A tyrosine stood out from one helix of the target, flanked by a methionine and an arginine and met by side chains from two helices of a 91-residue minibinder. The target was an SbtR-like C-terminal domain-containing transcriptional regulator from Actinomycetes. All structures and effects described here came from computed models, not from measurement.

Target sequence: MEAYARATAQALADPDPWIGFAGYIEKLCAMQAADRGFADILTVSFPCAEAMETRRTEAFHGFLELIGRANDSGHLREDFTSRDLVLLLMANAGVLSATGDAAPDTSRRLVAWMVQSFQAPTRGPLPDPPDDAALYEAMRRASHSVNSSETGKRH

Starting binder: GHRERARRAQAEFRRLRAARRRGELSVREMARYRAQFLFYLIRLQAEAGNLDAVLRHLNVLWLLIFIEPSEDDADPADNLFEDLFDGVINN

Computed backbone of the complex, before any changes:
Amino acid sequence: MEAYARATAQALADPDPWIGFAGYIEKLCAMQAADRGFADILTVSFPCAEAMETRRTEAFHGFLELIGRANDSGHLREDFTSRDLVLLLMANAGVLSATGDAAPDTSRRLVAWMVQSFQAPTRGPLPDPPDDAALYEAMRRASHSVNSSETGKRH
Amino acid sequence: GHRERARRAQAEFRRLRAARRRGELSVREMARYRAQFLFYLIRLQAEAGNLDAVLRHLNVLWLLIFIEPSEDDADPADNLFEDLFDGVINN
């Protein structure tokens, strides 16, 4: 959590609201790629529980502030929500899993596409985001589908 | 062991969940407890050597950070936590 809170603070210090917002997203996705091998590192450096919650709250409210600044500058699409970062991180996790270390630039290219798509002006609205309960249920089902042989794709 | 510690944590989580439903905890207080339990579960899975479980639990972190806690007395995050506890207890 401390690394994520530092990333938020660093992005908020950027005088350009769009650069700060985009840089934050790029940094989170880069840290996600690094976390693939971090199990041992995670066991070494957990702060106390109150410090962890303080860092989590700083990260969330800091990201809402980054969104607000980027919207006020006119560079971020108006319909972007914090849920869209969750969707990008989920998509990037899938790309990282599929490519491993064989094509490390693939994740960076995906992130660049998505960040560019977040810019204003847009050519129209996005579909409504899924509600929070649906996202939590999807995560529950993913955690239970250990040996799934599901091969069909549904959209 | 890890299973025993997870069972104790699950019992405490259920007690806090009930307290939240009775209005004895604020939304913010319960969100703090959820974060604490998530990091504790990540630690248990890491100590058990379950790297894939650690990575899945880290994905849950994104939901807790970037999705607003529900003002309702029943938050859908709590059902996910029951599955996270069961993952340590039954594996």

That tyrosine, target Y136, lay against binder L63, P76, A77 and L80. Binder helix 3 also placed F66 among target L28, F63, L85 and V86, while helix 2 rested F39 on target F46 and M52. Each variant was made from the best binder so far, the incumbent, and compared with it.

L80E replaced a helix 4 leucine that lay against target Y136, M139 and R140. Relative to the starting design, the mutation was predicted to disfavor complex formation. The variant could not be placed on the target with confidence, so its contacts were unknown. Although glutamate can pair with arginine, this position probably needed a nonpolar surface to cover the tyrosine and methionine.

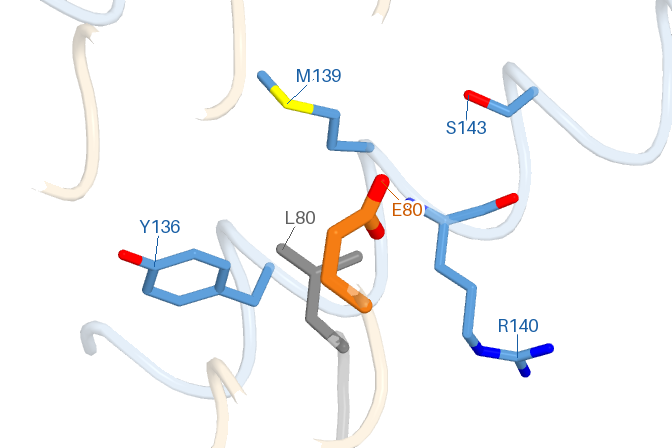
Binder L80E beside target Y136, M139 and R140, with the old side chain in gray, the new one in orange and target residues in blue. Here and below, any dashes link polar atoms that lie close in one sampled model; only those that persist from model to model count as bonds in the text.

I42W/L63E changed a helix 2 isoleucine that grazed target F46 and a helix 3 leucine that touched target Y136 and M139. When introduced into this binder, the pair impaired predicted binding and was dropped. Again no reliable pose emerged. The cost of burying a carboxylate at position 63 was a plausible cause, though the bulky tryptophan could also have contributed.

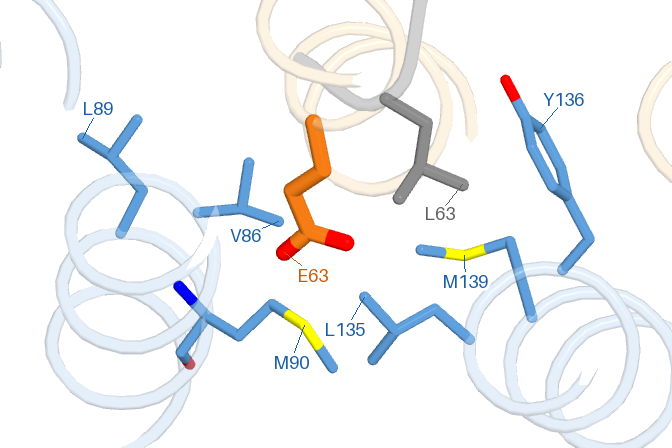
Binder L63E near target V86, L89, Y136 and M139, with the variant laid onto the earlier design's pose.

D73T altered a helix 4 aspartate that had no steady contact with the target. With the incumbent as reference, predicted affinity increased greatly, and the variant took its place. T73 settled against target D132 and Y136, and binder V60 reached target M139. Threonine probably relieved repulsion from target D132 while offering a methyl group to the tyrosine ring.

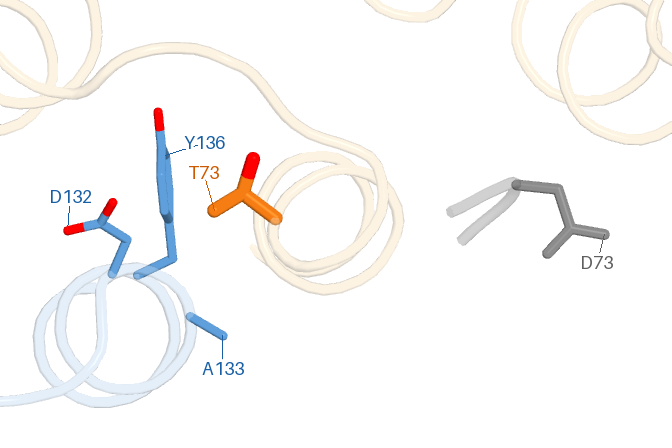
Binder D73T with target D132, A133 and Y136, the old binder laid onto the new pose.

L63W/I65Y enlarged two helix 3 residues, the leucine on target Y136 and M139 and an isoleucine on target M1. Versus the incumbent, this variant was predicted to be the weaker binder. The pose shifted: W63 left target Y136 and lay against L89, M90, M139 and A142, while Y65 spread over target M1, Y4, R56 and A59. One or both rings may have been too large for the helix to keep its seat.

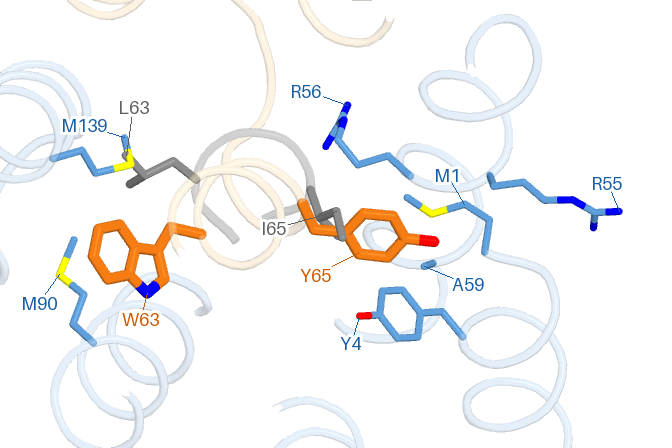
Binder L63W/I65Y among target M1, Y4, R56, A59, M90 and M139.

N59E/D72N changed a helix 3 asparagine resting on target M139 and a helix 4 aspartate that brushed target A133. In this binder the pair was a roughly neutral change for computed binding, and it was not kept. E59 formed a salt bridge with target R36, but binder R56 lost touch with target V146. The new ion pair may have done little more than repay the cost of shedding water.

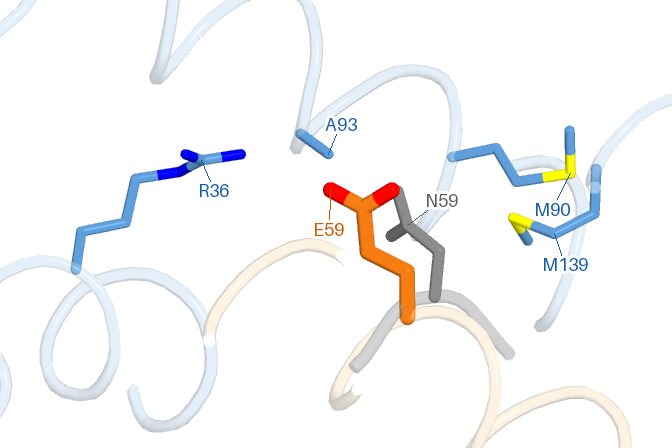
Binder N59E with target R36, M90, A93 and M139.

I67A shortened a loop residue that touched target R83, V86 and D132. The binder carrying it about matched the incumbent in predicted binding, so isoleucine stayed. A67 retained only target D132, while binder V54, N59 and L63 found contacts with target F38, M90 and V86, respectively. Either the larger side chain contributed little, or these adjustments made up for its loss.

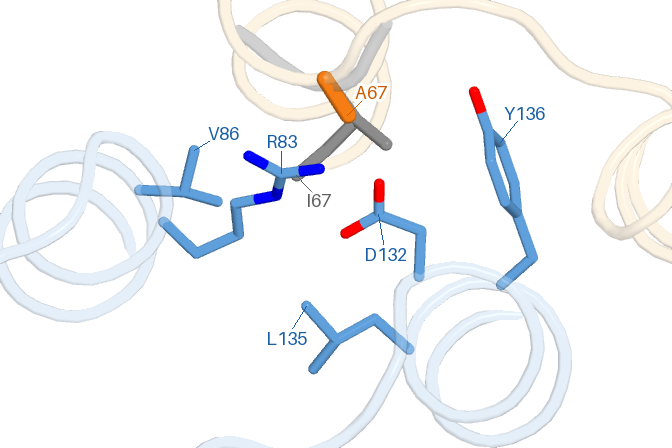
Binder I67A beside target R83, V86 and D132.

A35L/D83S changed a helix 2 alanine on target M52 and a helix 4 aspartate that formed a salt bridge with target R140. Relative to the incumbent, the pair seemed to favor complex formation in the model, and both mutations were carried forward. L35 stayed on target M52. S83 gave up the bridge and hydrogen-bonded to target S143 and the backbone of H144, while its own backbone bonded to target N147. Fuller coverage of the methionine, the new hydrogen bonds, or both could have supplied the gain.

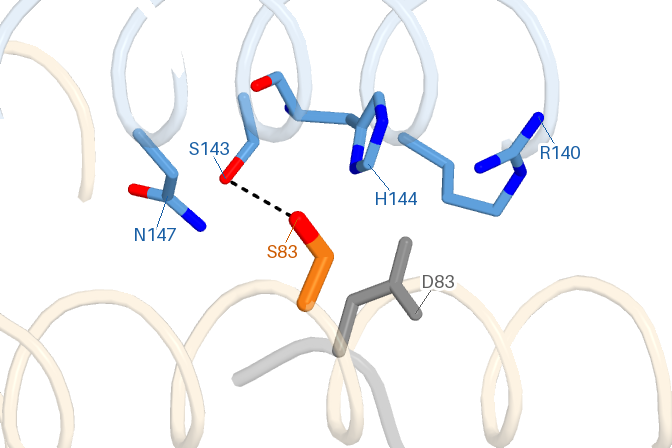
Binder D83S with target R140, S143, H144 and N147.

L55R/W62L replaced two helix 3 residues, a leucine that scarcely reached target D35 and a tryptophan lying on target V86 and L89. When introduced together, they improved predicted binding, and the variant became the incumbent. R55 formed a salt bridge with target D35, L62 fitted against target Y4, Q32 and L89, and binder L63 gained target L89 and M90. Charge pairing may have helped, as may the room freed by removing the tryptophan, but neither mutation was tested alone.

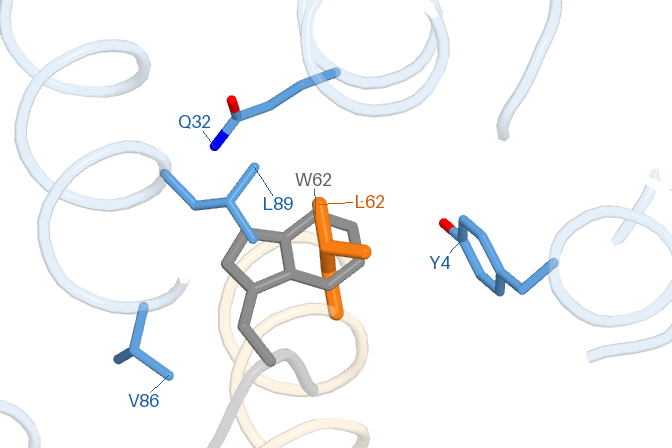
Binder W62L among target Y4, Q32, V86 and L89.

L62V/I67N trimmed that new leucine, seated on target Y4, Q32 and L89, and replaced the loop isoleucine, by then against target D132, L135 and Y136. Computed affinity decreased from that of the incumbent. V62 reached only target V86 and L89, and N67 made merely glancing contacts. Since alanine had been tolerated at 67 in an earlier background, the shorter reach of valine was a reasonable suspect, although a polar amide in the loop might have carried its own cost.

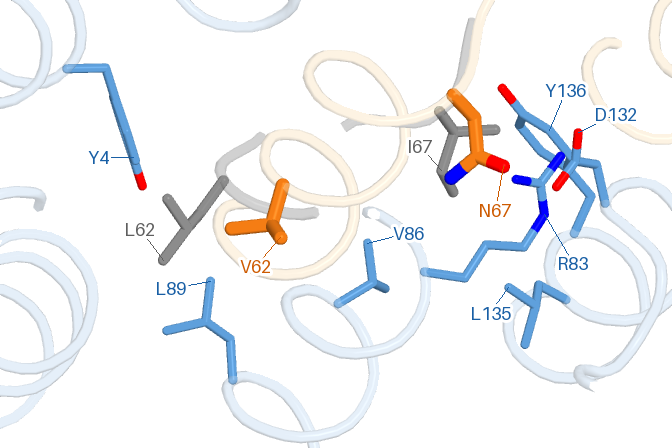
Binder L62V/I67N with target Y4, V86, L89, D132 and Y136.

G87H put a side chain on a helix 4 glycine that only just met target N147. Versus the incumbent, the variant was expected to be a far weaker binder. H87 itself hardly engaged that asparagine, and binder R56 lost both its contact with target V146 and its salt bridge to target E150. The ring may have kept the binder from closely approaching this end of the target helix.

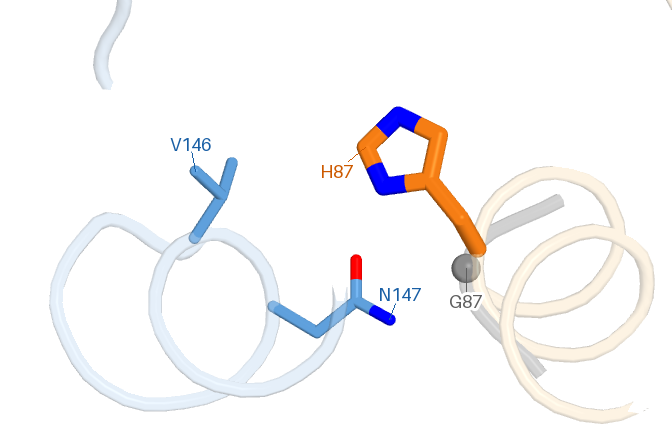
Binder G87H near target V146 and N147.

F39V/I42F moved an aromatic ring along helix 2, where F39 had covered target M1, F46 and M52 and I42 had touched target L42. The exchange was a setback for predicted binding. V39 kept target F46 and M52 but lost M1, and F42 lay on target I41 and L42. A ring at 42 apparently could not stand in for one at 39, though the separate effects were unresolved.

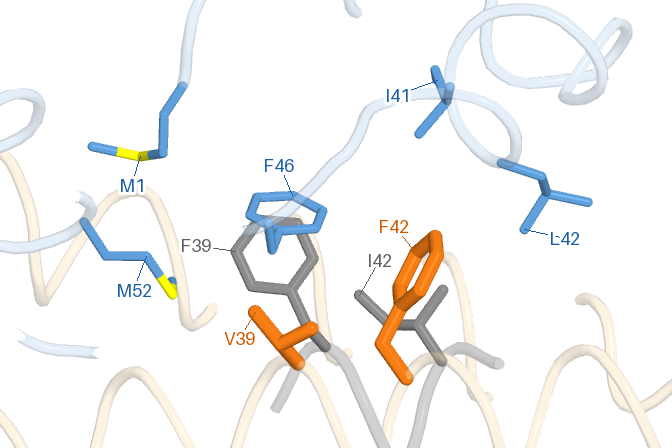
Binder F39V/I42F against target M1, I41, L42, F46 and M52.

A77V/S83L changed the helix 4 alanine on target Y136 and the serine bonded to target S143, H144 and N147. The resulting binder underperformed the incumbent in modelled binding. V77 still touched the tyrosine, while L83 leaned on target R140 and H144 and kept only the hydrogen bond from its backbone to target N147. Loss of the serine hydroxyl was a likely cost, and crowding by valine a possible one.

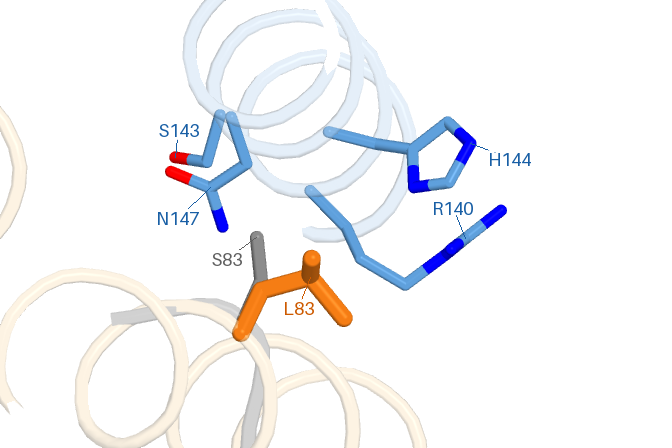
Binder S83L with target R140, S143, H144 and N147.

R32E/I67V reversed the charge of a helix 2 arginine lying on target A49 and E53, and shortened the loop isoleucine on target D132, L135 and Y136. Relative to the incumbent, the pair was computed to disfavor complex formation. E32 kept the same neighbors, whereas V67 held only target D132. Given the earlier tolerance of alanine at 67, repulsion between binder E32 and target E53 seemed the likelier cause.

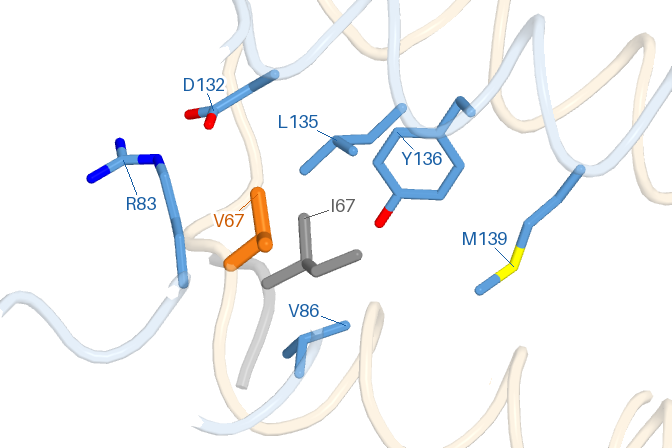
Binder I67V beside target D132, L135 and Y136.

A46Y/I67W enlarged a helix 2 alanine at the fringe of target L42 and the same isoleucine on target D132, L135 and Y136. When introduced into the incumbent, these mutations impaired predicted binding. Y46 rested on target L42, and W67 kept the old partners, added target V86 and M139, and hydrogen-bonded to target D132. These richer contacts did not explain the result, although binder T73 did slip away from target A133, and binder L35 from target E53.

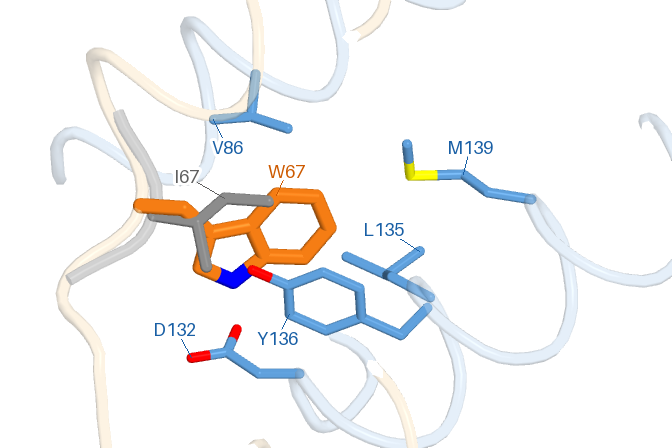
Binder I67W among target V86, D132, L135, Y136 and M139.

F39K replaced the helix 2 phenylalanine that covered target M1, F46 and M52. With the incumbent as reference, predicted affinity fell sharply. K39 lay along target F46 and M52 and hydrogen-bonded to the F46 backbone, but like valine before it, it lost target M1. A flexible, charged chain was probably a poor substitute for a broad ring among aromatic and sulfur-containing neighbors.

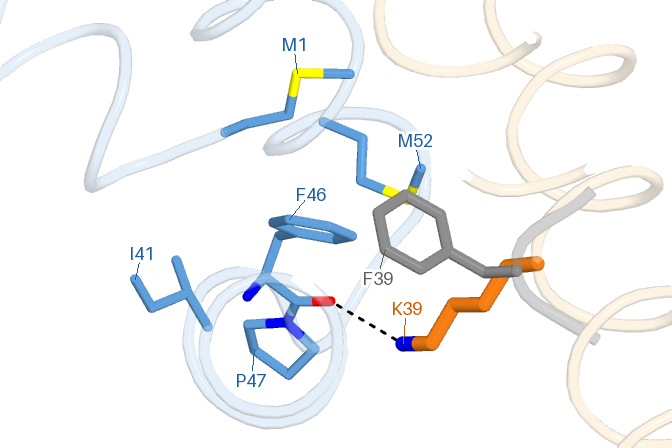
Binder F39K with target M1, F46 and M52.

G87I placed a branched, nonpolar side chain on the glycine that skimmed target N147. This variant was predicted to bind far more weakly than the incumbent. I87 touched target S143, but at the other end of helix 4, binder T73 lost target D132, A133 and Y136. Taken with the histidine result, this suggested that bulk at 87, whether polar or not, pried apart contacts elsewhere.

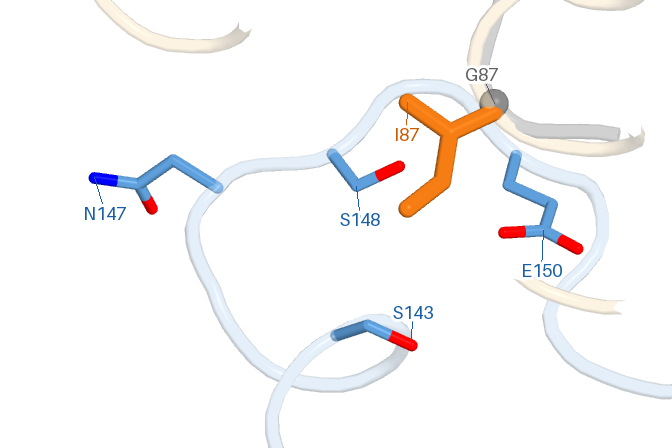
Binder G87I near target S143, N147 and E150.

Q36F/P76V changed a helix 2 glutamine on target A49 and M52 and a helix 4 proline on target A133 and Y136. The pair was a large setback for predicted binding. F36 kept only target M52, V76 retained the proline's partners, and binder R32 also lost target A49. The ring may have unsettled helix 2, or proline may have been needed to shape helix 4; the contacts did not decide between the two.

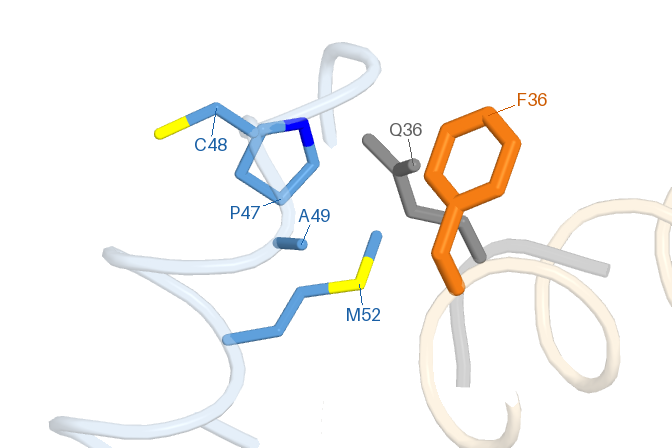
Binder Q36F beside target P47, C48, A49 and M52.

The best design overall carried A35L/L55R/W62L/D73T/D83S. Its interface was modelled with confidence, and it was predicted to bind far better than the starting design.

Final binder: GHRERARRAQAEFRRLRAARRRGELSVREMARYRLQFLFYLIRLQAEAGNLDAVRRHLNVLLLLIFIEPSEDTADPADNLFESLFDGVINN

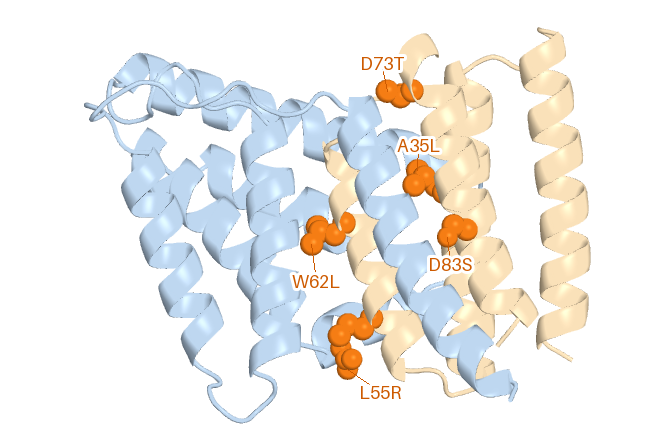
The whole final complex, with the target in pale blue, the binder in pale orange and the side chains that differ from the start as orange spheres.

For this target, the predictions favored a nonpolar center built from side chains of the appropriate size. Binder F39 supplied a ring for target M1, F46 and M52, with L35 alongside. Leucines at binder 62 and 63 covered the surface around target L89, while binder P76, A77 and L80 gathered around target Y136. Binder F66 sat in a pocket that included target Y24, L28, F60 and F63, though it was never varied.

Around that center, the predictions favored a small, uncharged threonine over aspartate at binder 73, next to target D132, the only gain traced to a single mutation. They also favored glycine at 87 and, on the evidence of paired mutations, arginine at 55 facing target D35 and serine at 83 bonding to target S143 and N147. The clearest things to avoid were glutamate at binder 80, lysine at 39 and bulk at 87. Less certainly, the predictions argued against acids at 32 and 63, and against large rings at 36, 63, 65 and 67, even where a ring touched more of the target.